# Design review: a minibinder against a bacterial transcriptional regulator

The target was a bacterial transcriptional regulator, possibly a single domain of it.

Target sequence: MLSIDETQKLWQPLATKLVIPRDEASYQYLVDWLDRLIDEVGEDEAHPLASLMDILGVLIEQYESDRVPELQD

Starting binder: SMVKKLKALVIISKLRMKIIELKRIKKKPLPPEEKKEEAEEVKEEVEELLEGGKWKEKLKSDNDEEINEAIEEIEELIKLIEKIIEEIKNQ

This is the structural model for those sequences.
Amino acid sequence: MLSIDETQKLWQPLATKLVIPRDEASYQYLVDWLDRLIDEVGEDEAHPLASLMDILGVLIEQYESDRVPELQD
Amino acid sequence: SMVKKLKALVIISKLRMKIIELKRIKKKPLPPEEKKEEAEEVKEEVEELLEGGKWKEKLKSDNDEEINEAIEEIEELIKLIEKIIEEIKNQ
């Protein structure tokens, strides 16, 4: 199990990017990031970044689910 | 299959953002000619995203219902985009 100190060191560079999106800008950032990862990783399920793609997909889908449908129209 | 679902999500998400942008253009206090120009820029961005129609061939899957549902959603969003652009041009 990672120590708290190791957790901080590994998390710090991602903390402002891998976020729960709360506005259109952070949402667009995650969508663009996923798009770039798809281009790089493709169908390689063994790629180290494949699990990040799954995480971004979850965050994107949650943001879209939280919006009222009439606000999207 | 998983990658295709994520690519479909990206396309759907980007198209939804374009629809929001078009609705905002429609409501701006701008002359109609300026609104037409902004809508045309969005139309060009949508055409680039869709790669001249190649998006569908890249996603096509004979036996994946989720992918087929995503394709139908993308087609519905494209029709809505075209409708809003036409409304802006007819102001």
């Amino acid at each position: 199990m990672l120590s708290i100190d190791e957790t901080q060191k590994l998390w710090q560079p991602l903390a402002t990017k891998l976020v729960i999106p709360r506005d259109e800008a952070s949402y667009q950032y995650l969508v663009d990031w996923l798009d770039r990862l798809i281009d790089e990783v493709g169908e390689d399920e063994a790629h180290p970044l494949a699990s990040l793609m799954d995480i971004l997909g979850v965050l994107i889908e949650q943001y879209e689910s939280d919006r009222v449908p009439e606000l999207q129209d | 299959s998983m990658v295709k679902k994520l690519k479909a999500l990206v396309i759907i998400s980007k198209l939804r953002m374009k629809i929001i942008e078009l609705k905002r253009i429609k409501k701006k206090p701008l002359p109609p000619e300026e609104k037409k120009e902004e809508a045309e820029e969005v139309k060009e961005e949508v055409e680039e995203l869709l790669e001249g129609g190649k998006w569908k061939e890249k996603l096509k899957s004979d036996n994946d219902e989720e992918i087929n549902e995503a394709i139908e959603e993308i087609e519905e969003l494209i029709k809505l985009i075209e409708k809003i652009i036409e409304e802006i041009k007819n102001q």

All structures and effects described here came from computation, and none was measured experimentally.

## The helical face around target Val31 and Asp35

The first candidate carried p.Lys7Val + p.Ser13Trp in the binder's first helix. Lys7 had formed a salt bridge with target Asp35 and touched Ile38, while Ser13 had met target Val31 and hydrogen-bonded to Glu64. The predicted effect was strongly negative. No reliable binding arrangement emerged, perhaps because a charge pair was lost or tryptophan crowded the space left by serine.

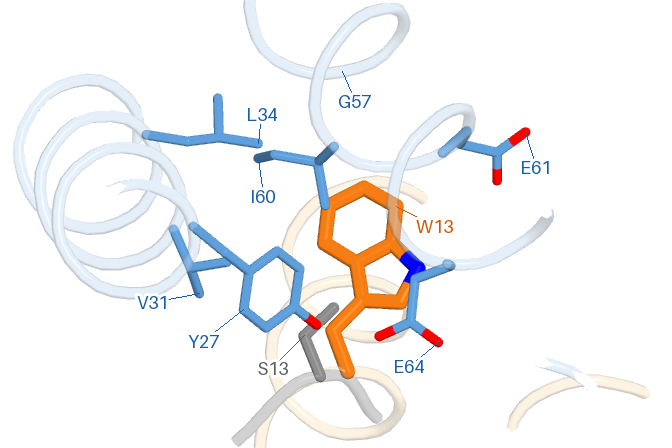
The p.Ser13Trp site, with the old side chain gray, the new one orange, and target residues including Val31 and Glu64 blue. Here and below, any dashes link polar atoms that lie close in one sampled model; the discussion ignores those that don't recur across predictions.

Next, p.Met2Glu + p.Val10Ala replaced a methionine that grazed target Asp54 and a valine resting on target Leu34 and Asp35. The modelled interface deteriorated sharply, and the binder could not be placed with confidence. Alanine may have left a cavity, or the acidic target may have repelled glutamate.

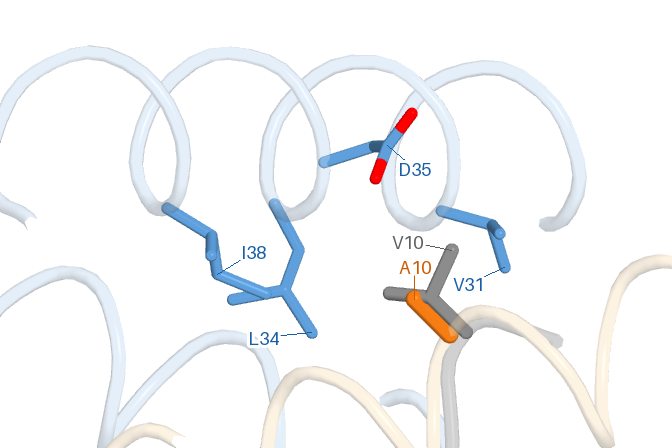
The p.Val10Ala site beside target Leu34 and Asp35.

In p.Val10Leu + p.Met17Ser, the same valine changed along with a methionine lying against target Tyr27 and Gln28. This candidate underperformed the starting design in silico. Leu10 added target Ile38 to its contacts, but Ser17 only brushed target Gln28, and binder Lys7 and Ser13 lost their polar links. Leucine may have displaced the helix, or serine may have covered too little surface.

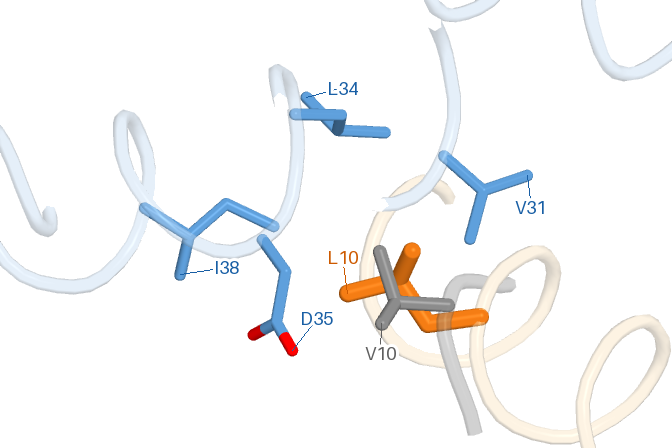
The p.Val10Leu site near target Leu34, Asp35 and Ile38.

## The hydrophobic patch around target Leu34, Met53 and Ile60

The combination p.Leu9Ile + p.Ser13Phe + p.Asn68Asp altered a leucine touching target Gly57, Ile60 and Glu61, the serine bonded to target Glu64, and an asparagine with no steady target contact. It was predicted to be highly damaging, and no dependable complex resulted. As with tryptophan, a ring at binder position 13 may have been too bulky, although it was never tested alone.

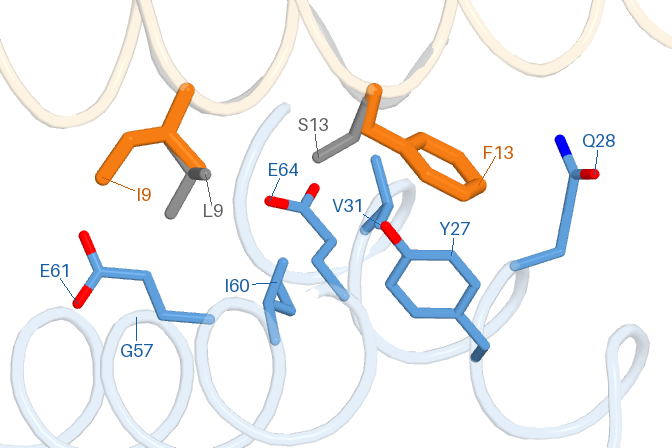
The p.Leu9Ile + p.Ser13Phe sites facing target Val31, Ile60 and Glu64.

With p.Leu6Phe + p.Leu9Phe, rings replaced that same Leu9 and a leucine seated on target Ile38 and Met53. The modelled interface improved, and this became the working design. Both phenylalanines kept the old contacts and also reached target Leu34, while binder Met2 engaged target Glu43 and Glu45. Fuller coverage of nonpolar surface plausibly outweighed the lost salt bridge between binder Lys14 and target Asp32.

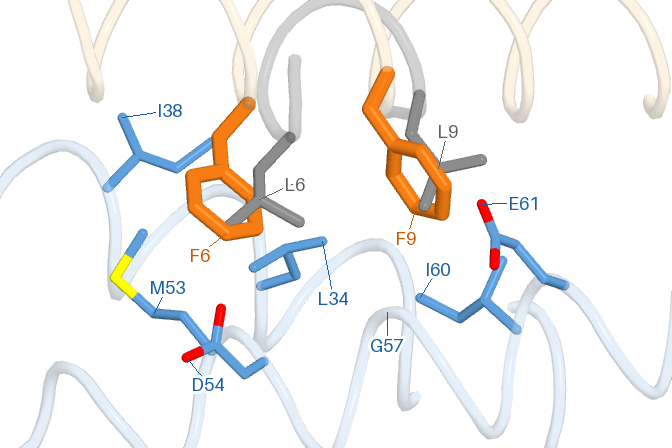
The p.Leu6Phe + p.Leu9Phe sites among target Leu34, Ile38, Met53 and Ile60.

## The acidic rim and the patch it surrounds

The candidate p.Met2Val + p.Phe9Tyr + p.Arg16Tyr changed the methionine lying along target Glu43 to Glu45, the ring on target Leu34 and Ile60, and an arginine paired with target Glu64. Its predicted effect was negative. Val2 scarcely reached the target loop, Tyr9 had no stable partner, and Tyr16 touched target Glu64, Val68 and Leu71 without a salt bridge. The lost charge and an awkwardly placed hydroxyl at position 9 were both possible causes.

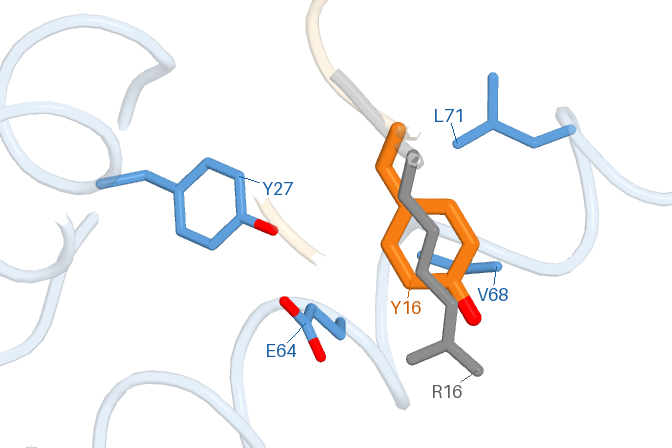
The p.Arg16Tyr site beside target Glu64, Val68 and Leu71.

Before p.Lys7Ala + p.Arg24Lys, binder Lys7 bridged to target Asp35 and Asp39, and binder Arg24 to target Glu24. The pair underperformed the working design in silico. Lys24 preserved its salt bridge, whereas Ala7 merely skimmed target Ile38, making position 7 the likelier source of the loss.

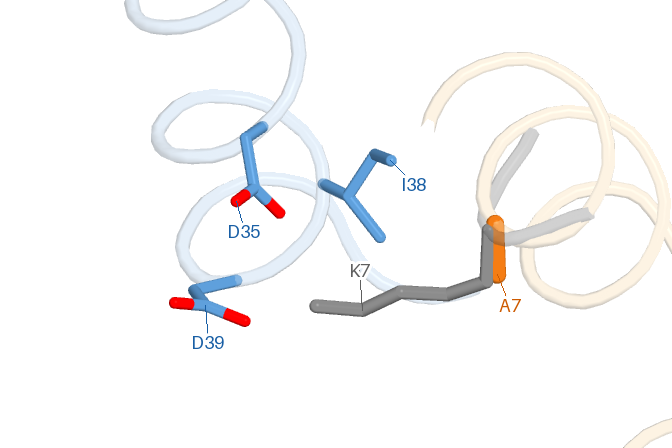
The p.Lys7Ala site opposite target Asp35, Ile38 and Asp39.

The substitutions p.Lys7Asn + p.Phe9Asn put short amides in place of that aspartate-paired lysine and the ring on the hydrophobic patch. They were predicted to be severely damaging. The binder found no well-defined position, probably reflecting the combined loss of charge pairing and nonpolar burial.

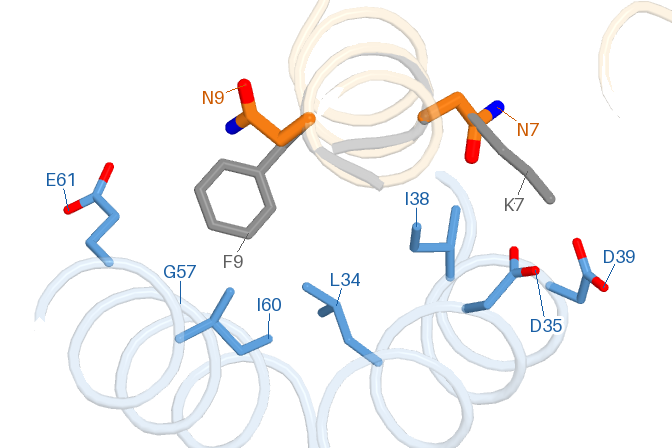
The p.Lys7Asn + p.Phe9Asn variant laid onto the earlier design's pose, near target Asp35 and Ile60.

In p.Val3Leu + p.Arg24Tyr, the valine had touched target Ile38, Gly42 and Glu43, and the arginine had paired with target Glu24. The modelled interface deteriorated. Leu3 lost target Ile38 and the backbone hydrogen bond to Glu43, Tyr24 made no lasting contact, and binder Lys7 lost both salt bridges. Polar anchoring therefore seemed to suffer at both ends of the helix.

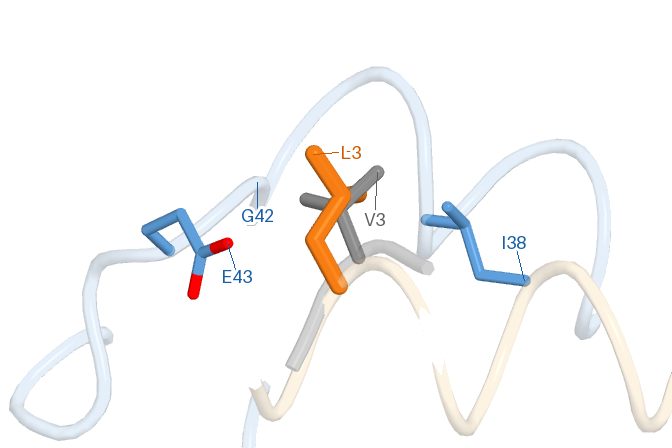
The p.Val3Leu site by target Ile38, Gly42 and Glu43.

Another candidate, p.Lys7Asn + p.Arg16Asn, replaced the binder's charged partners for target Asp35, Asp39 and Glu64. It underperformed by a wide margin in silico. Asn7 still touched target Ile38 and Asn16 target Leu71, but their predecessors' salt bridges were gone, suggesting that contact alone could not substitute for complementary charge.

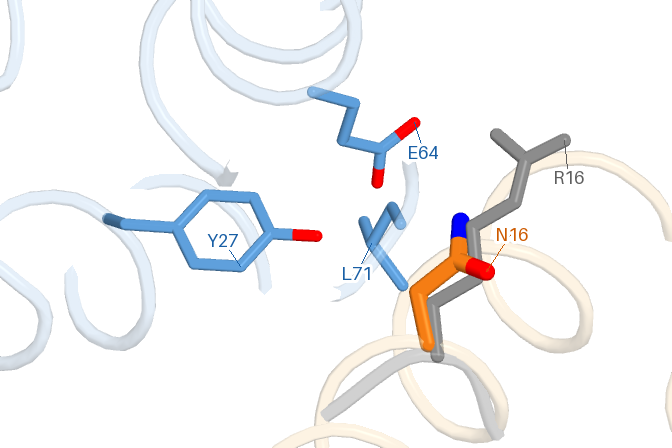
The p.Arg16Asn site near target Tyr27, Glu64 and Leu71.

Both rings meeting target Leu34 were exchanged in p.Phe6Met + p.Phe9Gly, and the predicted effect was negative. Met6 retained target Ile38 and Met53, Gly9 contributed no steady contact, and binder Met2 loosened from the target loop. Binder Lys14 regained target Asp32, apparently too little to offset the uncovered hydrophobic surface.

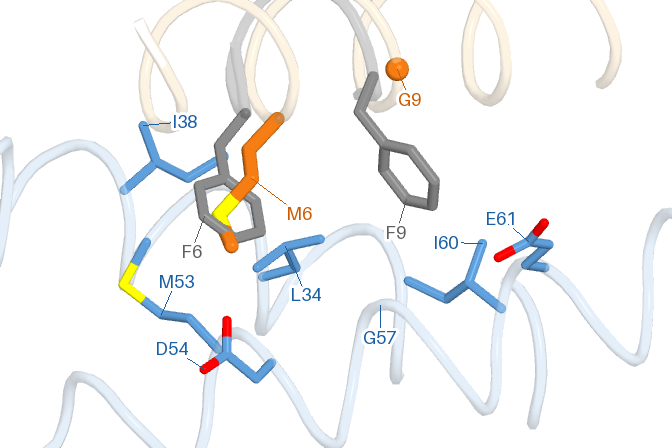
The p.Phe6Met + p.Phe9Gly sites over target Leu34, Met53 and Ile60.

With p.Lys7Arg + p.Val10Gly, the changes fell on the lysine bridging target Asp35 and Asp39 and the valine against target Leu34 and Asp35. The modelled interface deteriorated greatly, leaving no trustworthy placement. Because arginine kept the charge, suspicion fell more on glycine, which removes packing and tends to destabilize helices.

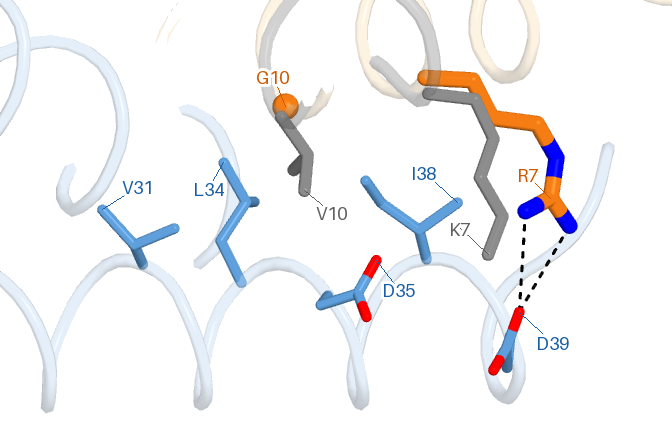
The p.Lys7Arg + p.Val10Gly sites alongside target Leu34, Asp35 and Asp39.

## The target's Glu43 loop and neighboring helices

The set p.Ser1Thr + p.Phe6Arg + p.Lys23Glu involved a serine hydrogen-bonded to target Glu43, the ring on target Leu34, Ile38 and Met53, and a lysine bonded to the backbone of target Glu70. It was predicted to be tolerated, with no clear change, and was not carried forward. Thr1 kept its bond and Glu23 disengaged. Arg6 still lay on target Ile38 and Met53 and added a salt bridge to Asp54, which may have balanced the losses.

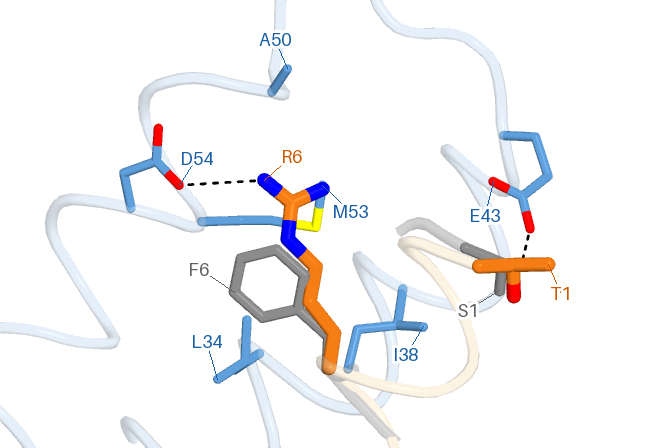
The p.Ser1Thr + p.Phe6Arg sites with target Glu43, Met53 and Asp54.

In p.Met2Ser + p.Lys7Gly, the outgoing residues had contacted the target's Glu43 loop and its Asp35 and Asp39, respectively. The predicted effect was heavily negative. No convincing complex formed in the model, possibly because two nearby anchors were removed together.

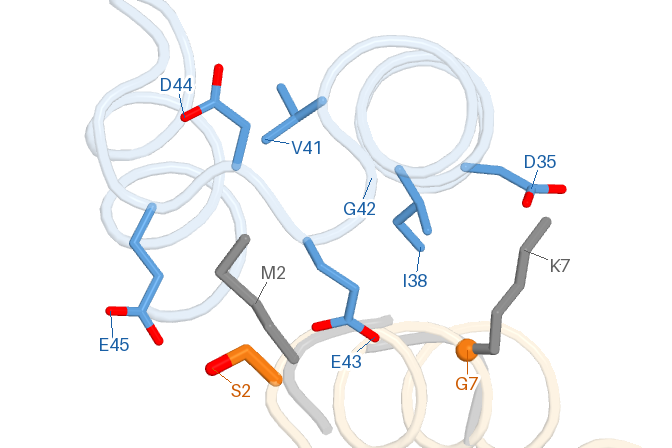
The p.Met2Ser + p.Lys7Gly variant laid onto the earlier design's pose, near target Asp35 and Glu43.

The pair p.Val3Leu + p.Phe9Ile revisited the valine beside target Gly42 and the ring spanning target Leu34, Gly57, Ile60 and Glu61. It roughly matched the working design in silico and was not adopted. Leu3 kept the valine's packing without its backbone bond, Ile9 touched target Leu34 and Glu61, and binder Phe6 gained target Asp54. Position 9 apparently did not require a ring.

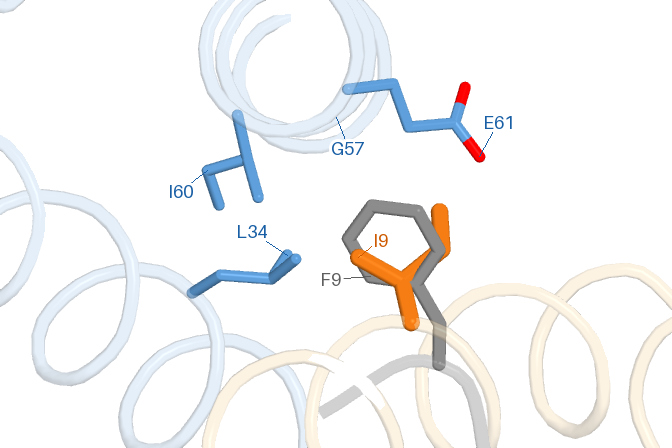
The p.Phe9Ile site among target Leu34, Ile60 and Glu61.

Then p.Val3Tyr + p.Arg16Lys changed that valine and the arginine contacting target Glu64 and Leu71. The pair was predicted to be advantageous and entered the working design. Tyr3 preserved the valine's contacts, including the backbone bond to target Glu43, and Lys16 both bridged to and lay against target Glu64. Target Ile38 gained binder Val10 but lost binder Lys7. These small shifts did not clearly explain the gain.

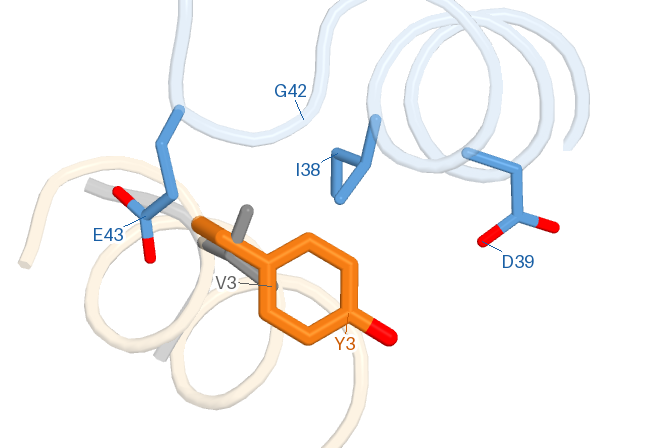
The p.Val3Tyr site next to target Ile38, Gly42 and Glu43.

## Target Asp32, the Leu71 tail and the central patch

The candidate p.Phe9Leu + p.Lys14Arg + p.Leu80Lys replaced the ring over target Ile60, a lysine touching target Val31 and paired with Asp35, and a fourth-helix leucine without a steady target partner. It outperformed the working design in silico and took its place. Leu9 touched only target Ile60 and Glu61, but Arg14 bridged both target Asp32 and Asp35, and Lys80 hydrogen-bonded to the backbone of target Leu71. The added polar links probably helped, though no substitution was isolated.

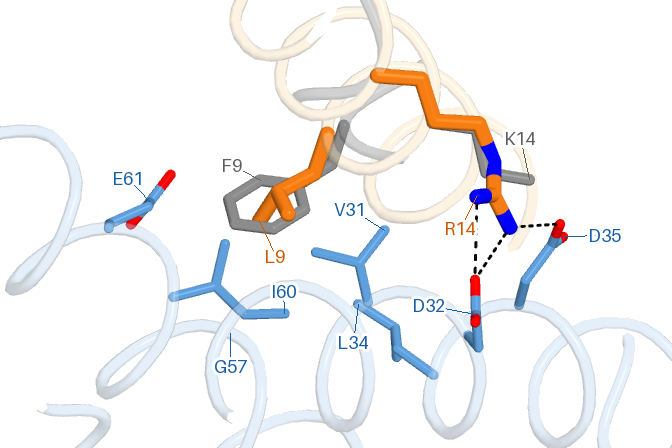
The p.Phe9Leu + p.Lys14Arg sites with target Asp32, Asp35, Ile60 and Glu61.

In p.Met2Ile + p.Leu9Tyr + p.Arg14Gln, the old residues had contacted the target's Glu43 loop, its Ile60 and Glu61, and its Asp32 and Asp35, respectively. The modelled interface deteriorated markedly. Ile2 lost the backbone bond to target Glu43, Tyr9 again lacked a stable contact, and Gln14 only grazed target Val31 and Asp35. The lost salt bridges and reduced packing may both have mattered.

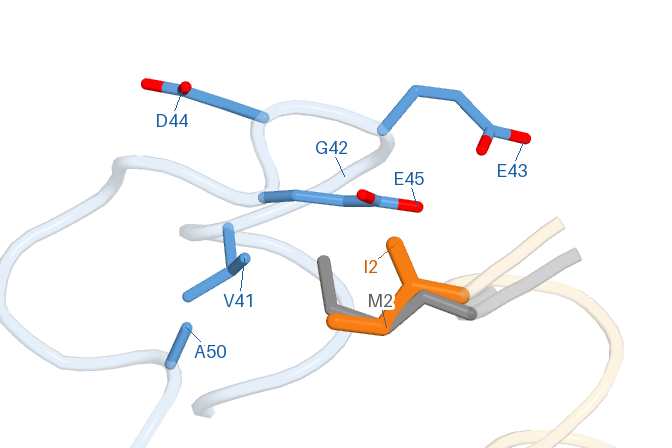
The p.Met2Ile site along target Glu43, Asp44 and Glu45.

The substitutions p.Met2Phe + p.Phe6Leu + p.Lys16Arg changed the same methionine, the ring on target Leu34, Ile38, Met53 and Asp54, and the lysine at target Glu64. They were predicted to be very damaging. Phe2 lay against target Glu45, Ala50 and Met53, Leu6 lost target Asp54, and Arg16 kept the salt bridge. The binder's N-terminal hydrogen bonds to target Glu43 disappeared, suggesting that this end had shifted away from that residue.

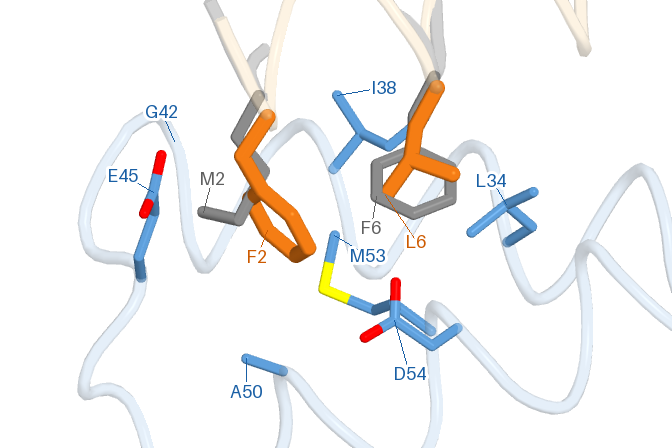
The p.Met2Phe + p.Phe6Leu sites near target Ile38, Glu45, Ala50 and Met53.

## The whole interface

The best design combined p.Val3Tyr + p.Leu6Phe + p.Lys14Arg + p.Arg16Lys + p.Leu80Lys, with position 9 back at leucine. It far outperformed the starting binder in silico, and its interface was predicted with confidence.

Final binder: SMYKKFKALVIISRLKMKIIELKRIKKKPLPPEEKKEEAEEVKEEVEELLEGGKWKEKLKSDNDEEINEAIEEIEELIKKIEKIIEEIKNQ

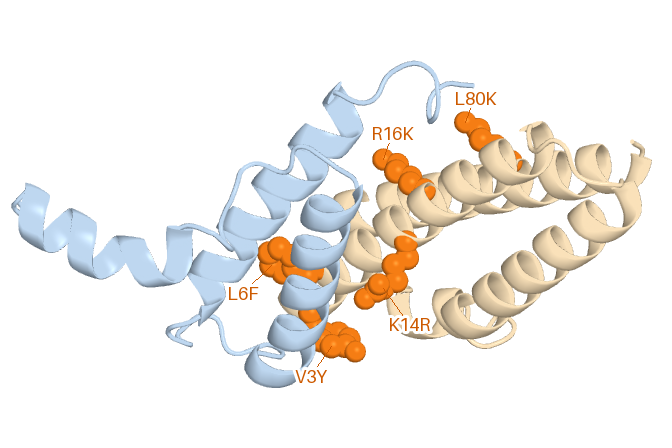
The final complex, with the target pale blue, the binder pale orange, and side chains differing from the start as orange spheres.

The predictions favored one main binder helix with a hydrophobic center. Phe6 covered target Leu34, Ile38 and Met53, with binder Val10 alongside. Binder position 9 accepted leucine, phenylalanine or isoleucine. Binder Met2 and Tyr3 held the target's Glu43 loop, while the small binder Ser13 and longer Met17 met target Val31.

Around that center, the models preferred positive side chains: Lys7 for target Asp35, Arg14 for target Asp32 and Asp35, Lys16 for target Glu64, and Arg24 for target Glu24. Binder Lys23 and Lys80 reached the target's tail.

Because substitutions always came in groups, the cautions remained inferences. The predictions argued against neutral residues at binder positions 7, 14, 16 and 24, rings at 13, tyrosine, asparagine or glycine at 9, and the tested replacements for Met2 and Val10.